# A nanobody against copper resistance protein C

The target is copper resistance protein C, a periplasmic copper-binding protein from Enterobacterales.

Target sequence: MNSNMSKRFIATALLMAGLAINQQAQAHAHLESASPANQSMVETSPKQLILSFSEGVEPAFSGVELKDGGSKTIATGEATVDPADKKKMIIPLSTPLAQGKYEVDWHAVAEDGHKTKGSYEFNVK

The site has two adjoining parts: a target loop running from Glu58 to Ser62, with Glu78 nearby, and a hairpin from Val109 to Lys117.

The binder is a 126-residue nanobody, starting from this sequence: EVQLVESGGGLVQPGGSLRLSCAASGRTDSIVDMAWYRQAPGKGRELVAGITRGGSTKYADSVKGRFTISRDNAKNTLYLQMNSLRPEDTAVYYCVALAAPPGLSEDEHGGFVIYWGQGTLVTVSS

Co-folded model of the target and the binder:
Amino acid sequence: MNSNMSKRFIATALLMAGLAINQQAQAHAHLESASPANQSMVETSPKQLILSFSEGVEPAFSGVELKDGGSKTIATGEATVDPADKKKMIIPLSTPLAQGKYEVDWHAVAEDGHKTKGSYEFNVK
Amino acid sequence: EVQLVESGGGLVQPGGSLRLSCAASGRTDSIVDMAWYRQAPGKGRELVAGITRGGSTKYADSVKGRFTISRDNAKNTLYLQMNSLRPEDTAVYYCVALAAPPGLSEDEHGGFVIYWGQGTLVTVSS
């Protein structure tokens, strides 16, 4: 038992979750939907961003950068993952967004370690 | 490969302090970000604190102001200073590292690997 506890932990989790699996093809988190949605126009400033991924993401290593139409970075709260659904990353917005276009540059690390990134945009009336 | 070994757990009274350590070994030059997670009995794992290679930190709301994450890159060691401990902090604490891929798999969809330590038990009880 001179094994790596990190490997043993990971192997145990894979065995518990994946006796029916051997599935590595779904290792990459890609963005499936967002609130506000990509290319949408919202009537009022959202209180949070919700990014829904194809698989669970690690909040320690995932997040977003929010930019306005002039590419100025807008401060956000820290990314968390919905405890009921690890595919949902939640970004609080403590300050209302002004009218305008916003770009969300996201990065996500799936539970198996694969990192992905992308961007989308929405508008506030 | 990266190996992570936690230490510093134990029994402590409410209001007390503990300092957890996590020694990293192996391909430590590949480590990018590190974090502490914890798992209380009957609950899922939750993020406690994270720290980037550049030193930027994040904390769960439940520990903000009481816990401090830090890393010593020269010693390849991650720390968690836990002050003002409460019974709800009782959990197994895990060191976690995000590592860049081996050179051969670098282009394979990001190719990062997450390593987990064995865990160290912290019990906060009178």

Numbering runs sequentially along each chain and follows no antibody scheme. At the start, binder Asp33, Ala35, Val96, Leu98 and Ile114 surround target Phe61, while Phe112 in CDR3 rests against target Lys115. Every structure and outcome here is a model's prediction, with no experiment behind it. Each variant is compared with its parent, the best design up to that point.

## The target loop and the hairpin

With Asp33Trp and Lys58Arg, predicted binding weakens sharply. In the parent, Asp33 of CDR1 lies against target Phe61, and Lys58 of CDR2 hydrogen-bonds to the backbone of target Pro59 and Ala60. The variant cannot be placed reliably on the target. Tryptophan may crowd the phenyl ring, or arginine may fit the loop poorly, but the two effects cannot be separated.

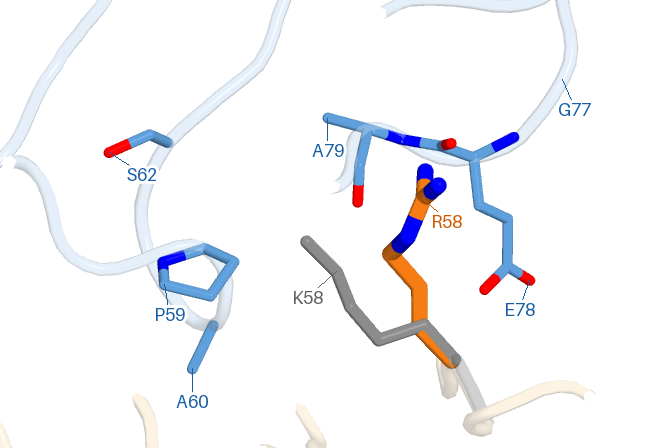
Lys58Arg overlaid on the parent's pose, with the old side chain gray, the new one orange, and target Pro59, Ala60, Ser62 and Glu78 among the blue residues. The close-ups each come from a single predicted structure, whose polar contacts are dashed; the text goes by what most predictions agree on, which may be fewer bonds.

With Gly111Pro and Phe112Tyr in CDR3, the binder's modelled hold tightens greatly. Proline settles against target His114, which glycine only grazed. Tyr112 keeps the packing on target Lys115 and adds a main-chain hydrogen bond to target Gly113. Elsewhere, binder Lys64 gains a salt bridge to target Glu78, and binder Asp107 a backbone hydrogen bond to target Lys117. Proline may stiffen CDR3 in a useful shape, though either mutation could contribute. This variant becomes the parent.

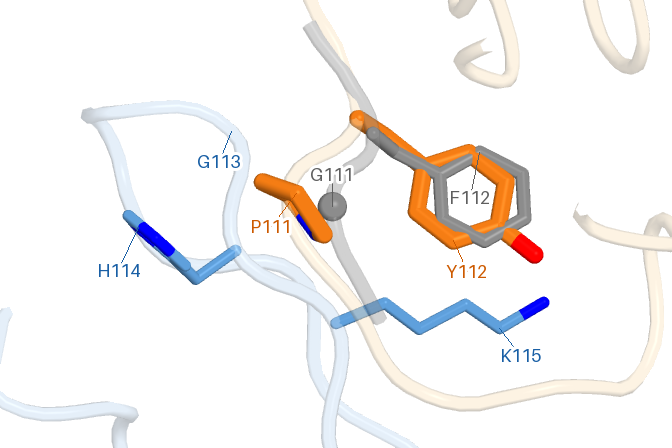
Gly111Pro and Phe112Tyr beside target Gly113, His114 and Lys115.

## CDR3 and the target's lysines

For Glu106Asp and Glu108Arg, the prediction is reduced binding. Glu106 makes a backbone hydrogen bond to target Lys115, whereas aspartate finds no lasting contact. Position 108, which only brushed that lysine, now puts a positive charge near target Lys117. Both the lost bond and repulsion are plausible costs.

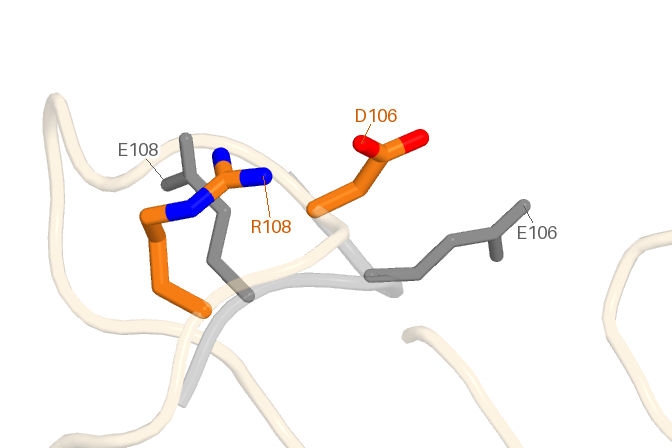
Glu106Asp and Glu108Arg, with no target residue near enough to draw.

Engineered into the parent, Ala97Val and Tyr112Arg loosen predicted binding. Position 97, at the base of CDR3, hardly reaches target Phe61 either way. Arg112 preserves the main-chain bond to target Gly113 and still lies against target Lys115, but it replaces an aromatic ring with a like charge, which probably makes a poor neighbour for the lysine.

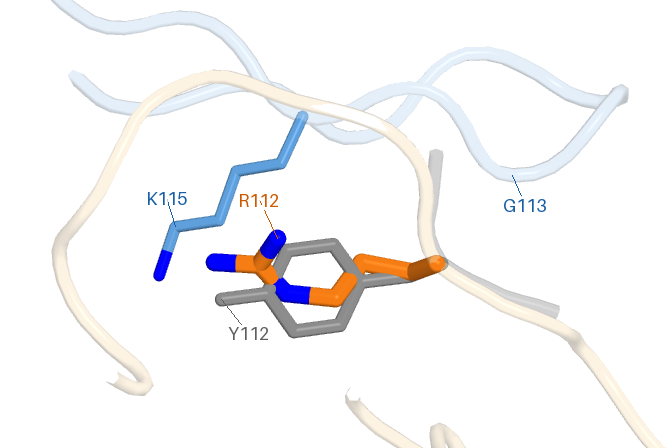
Tyr112Arg beside target Gly113 and Lys115.

## CDR3 along the hairpin

With Pro111Ser and Ile114Leu, computed binding weakens. Serine trades proline's packing on target His114 for a hydrogen bond. Leu114 touches target Phe61 as well as Gly113, where this parent's isoleucine meets only the latter, and binder Lys58 gains packing on target Ala60. Losing the proline ring may outweigh these additions, although neither mutation is tested alone.

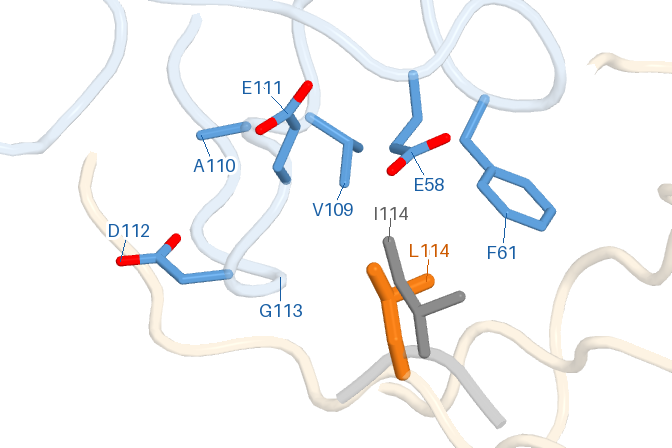
Ile114Leu among target Glu58, Phe61 and Val109 through Gly113.

With Gly110Pro and Pro111Glu, the predicted hold loosens greatly. Position 110 retains its main-chain bond to target Lys115, and position 111 still contacts target His114. The losses lie earlier in CDR3, where Glu106 and Asp107 give up their backbone bonds to target Lys115 and Lys117. Moving the proline by one position probably reshapes the loop.

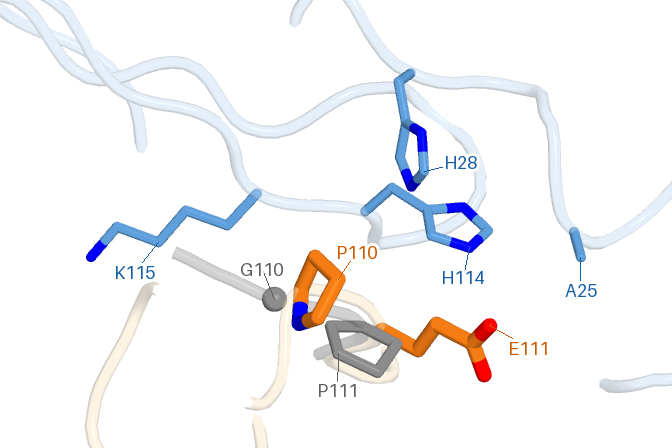
Gly110Pro and Pro111Glu near target Ala25, His28, His114 and Lys115, with the parent overlaid on the new pose.

Next come Tyr59Gly and Gly110Ala, and the predicted call is reduced binding. In CDR2, position 59 loses its backbone bond to target Glu78. Ala110 only skims target His114 and Lys115, without glycine's main-chain bond. Binder Glu106 shifts its backbone bond from target Lys115 to Lys117, while binder Asp107 and Tyr112 lose theirs. New packing between binder His109 and target His28 apparently does not compensate.

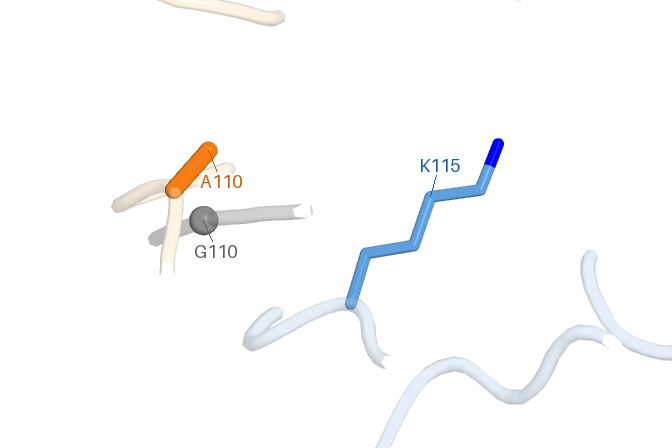
Gly110Ala beside target Lys115.

Introduced together, His109Asp and Ile114Leu tighten modelled binding. Histidine rested on target Thr116 alone, whereas aspartate lies along target Lys115, Thr116 and Lys117 and hydrogen-bonds to the backbone of the last. An acid plausibly suits this lysine-rich strand. Leu114 extends its position's contact from target Gly113 to include target Glu58, Phe61 and Glu111. Both mutations are carried forward. The same leucine accompanied Pro111Ser, which suggests, without proving it, that serine was the liability there.

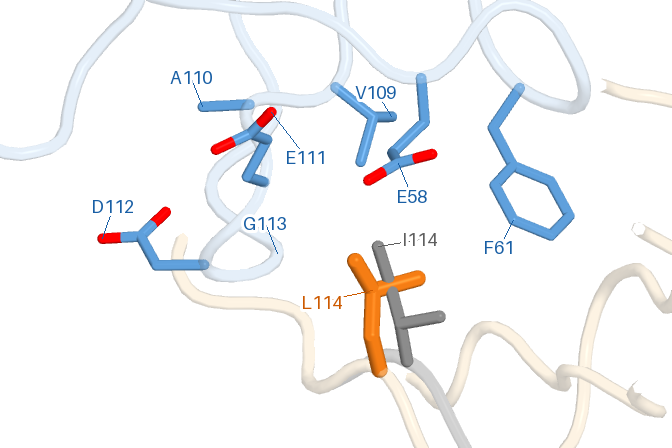
Ile114Leu with target Glu58, Phe61, Val109, Glu111 and Gly113 around it.

With Leu104Gly and Glu106Pro, predicted binding falls steeply. Position 104 has no stable target contact before or after. Pro106 only grazes target Lys115, losing the backbone bond that glutamate made. Both substitutions change backbone freedom and may disturb CDR3, but the contacts alone hardly explain so large a drop.

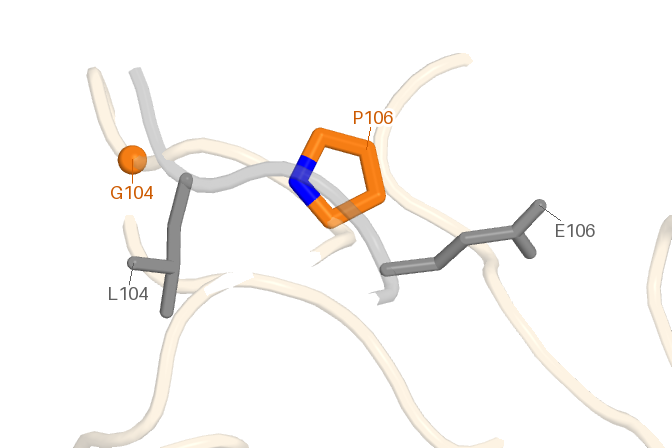
Leu104Gly and Glu106Pro, with no target residue within drawing range.

With Asp109Glu and Tyr112Phe, the computed hold tightens. Glu109 keeps the packing on target Thr116 and Lys117 and the bond to the latter's backbone, though it no longer rests on target Lys115. Phe112 lies against that lysine as tyrosine did, so the hydroxyl appears dispensable. No new contact accounts for the gain. This variant becomes the parent.

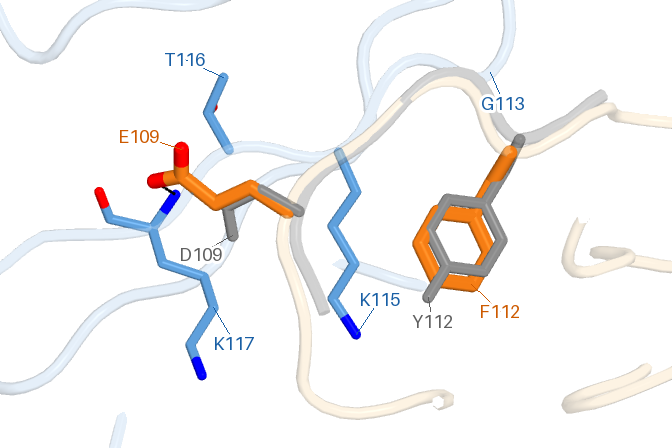
Asp109Glu and Tyr112Phe alongside target Gly113, Lys115, Thr116 and Lys117.

For Glu109Gln and Gly110Leu, the prediction is much weaker binding. Gln109 leaves target Thr116 and Lys117 and merely brushes target His28, while Leu110 loses the main-chain bond to target Lys115. The backbone bonds from binder Glu106 and Asp107 also go, as does the bond from framework Tyr37 to the backbone of target Ala60. Bulk at 110 may push the loop off the strand, and the lost charge at 109 may add to the damage.

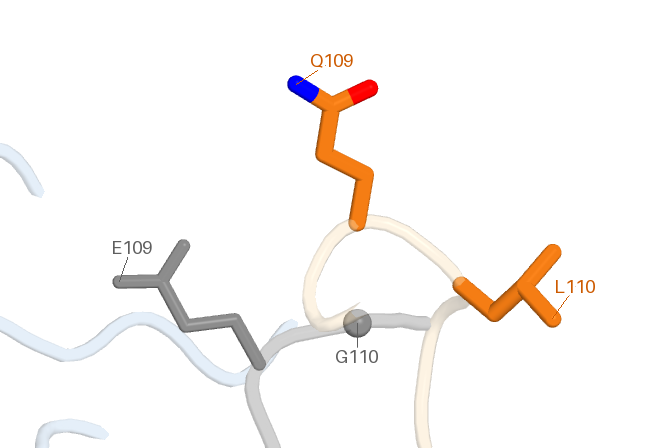
Glu109Gln and Gly110Leu, with the parent overlaid on the new pose and no target residue close enough to show.

## The pocket around target Phe61

Engineered into the parent, Leu98Arg and Asp107Ser severely loosen predicted binding. Leu98 of CDR3 sits against target Phe61 and Val109, and Asp107 makes its backbone bond to target Lys117. The variant has no dependable pose. Putting a charge into this hydrophobic cluster is a likely cause, though serine may share the blame.

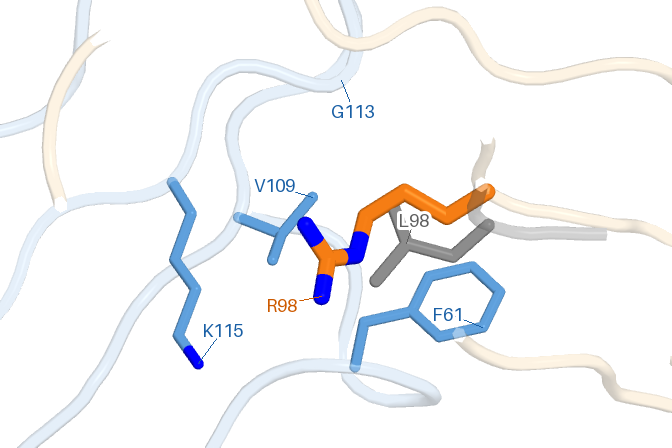
Leu98Arg near target Phe61, Val109, Gly113 and Lys115.

With Ala35Phe and Tyr59Thr, modelled binding weakens drastically. In the parent, the small Ala35 of CDR1 meets target Phe61, and Tyr59 makes a backbone bond to target Glu78. The variant's placement is too uncertain to assign contacts. A phenyl ring at 35 could well occupy the space that the target's own ring needs, but the effect of threonine is unresolved.

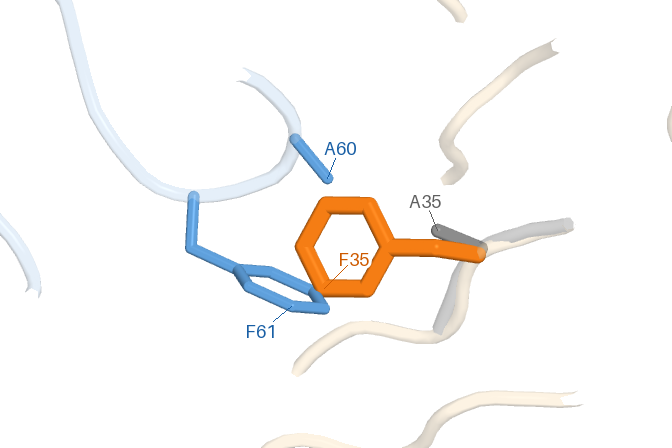
Ala35Phe overlaid on the parent's pose, beside target Ala60 and Phe61.

With Gly110Ala and Leu114Ile, the expected hold becomes far looser. Alanine keeps the main-chain bond to target Lys115 this time, and binder Phe112 gains one to target Gly113. Isoleucine, however, touches only target Gly113, giving up leucine's packing on target Phe61, Val109 and Glu111. Leucine branches farther from the backbone and seems to fill this space better, although alanine may carry its own cost.

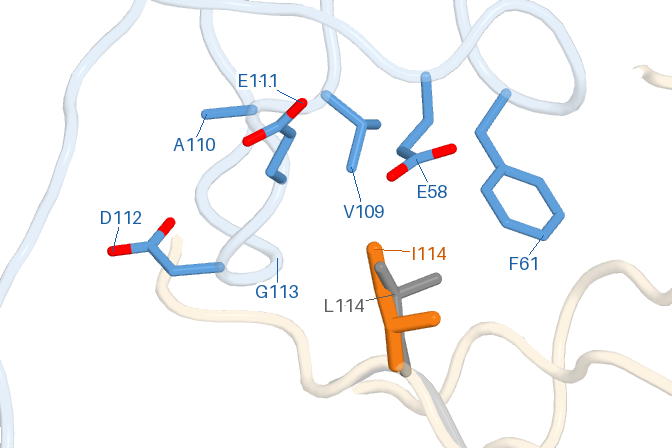
Leu114Ile among target Glu58, Phe61, Val109, Glu111 and Gly113.

## The charged edges of the site

For Asp107Trp and Glu109Trp, the predicted call is reduced binding. Trp107 loses the backbone bond to target Lys117 and finds no stable replacement. Trp109 leans on that lysine but lacks glutamate's hydrogen bond and its contact with target Thr116. Large aromatics appear to be poor substitutes for acids beside this basic strand.

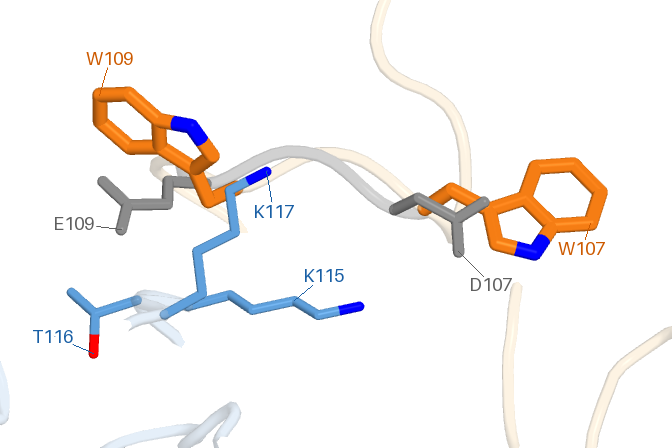
Asp107Trp and Glu109Trp beside target Lys115, Thr116 and Lys117.

Built into the parent, Asp107Lys and Pro111Ile loosen computed binding. The backbone bond from 107 to target Lys117 survives, as does the packing of 111 on target His114, and binder Phe112 adds a main-chain bond to target Gly113. The contacts therefore do not explain the decline. A more positive loop or the loss of proline's rigidity might.

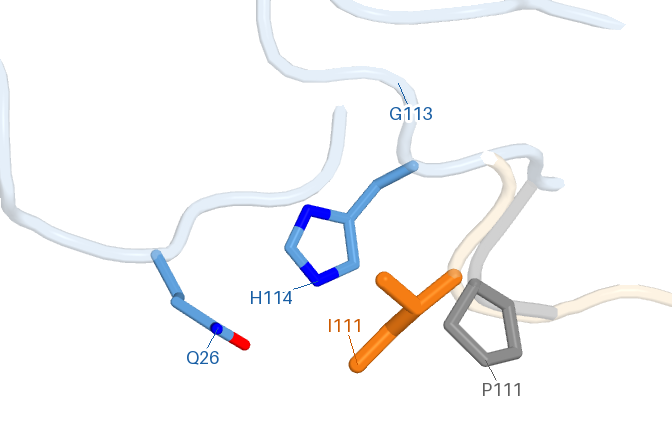
Pro111Ile near target Gln26, Gly113 and His114.

With Lys58Glu and Glu108Tyr, predicted binding weakens greatly. Binder Lys58 hydrogen-bonds to the backbone of target Pro59 and Ser62 and lies against target Ala60 and Glu78, while binder Glu108 only skims target Lys115 and Lys117. No reliable pose emerges for the variant. The charge reversal is the stronger suspect, since glutamate cannot donate those bonds and would face another acid, but it is not tested alone.

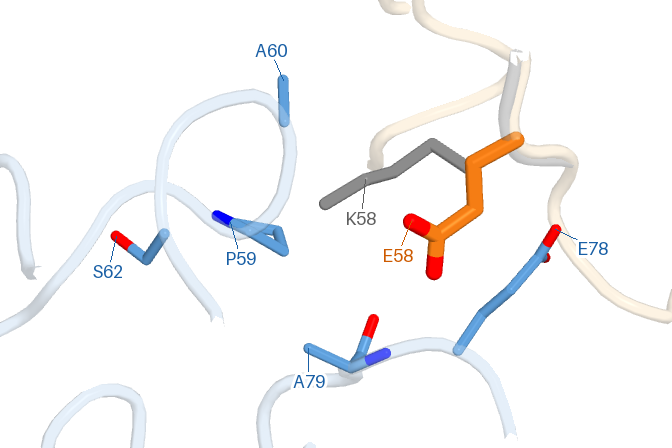
Lys58Glu overlaid on the parent's pose, near target Pro59, Ala60, Ser62, Glu78 and Ala79.

## The whole interface

The best design of the series is the variant made with Asp109Glu and Tyr112Phe. It differs from the start by His109Glu, Gly111Pro and Ile114Leu, has a confidently modelled interface, and is predicted to bind far better.

Its sequence is: EVQLVESGGGLVQPGGSLRLSCAASGRTDSIVDMAWYRQAPGKGRELVAGITRGGSTKYADSVKGRFTISRDNAKNTLYLQMNSLRPEDTAVYYCVALAAPPGLSEDEEGPFVLYWGQGTLVTVSS

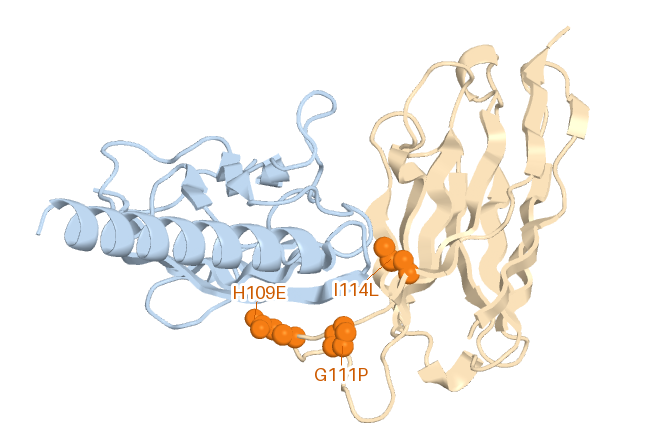
The final complex, with the target pale blue, the binder pale orange and the side chains that differ from the start as orange spheres.

The predictions favor a binder that cups target Phe61 and lays CDR3 along the hairpin, though the paired mutations make each single-position preference an inference. The cup uses the compact Asp33 and Ala35 with the aliphatic Val96, Leu98 and Leu114. Beside it, framework Tyr37 and Leu47 meet the target loop, a positive Lys58 bonds to that loop's backbone, and binder Tyr59 and Lys64 engage target Glu78.

Along the hairpin, the favored binder has an acid at 109, glycine at 110 for the main-chain pairing, proline at 111 against target His114, and an aromatic ring at 112 against target Lys115. Binder Glu106 and Asp107 add backbone bonds to the target's lysines. The predictions argue against extra bulk or positive charge in the cup, an acid at binder position 58, basic residues near target Lys115 and Lys117, and substitutions likely to bend CDR3 away from the strand.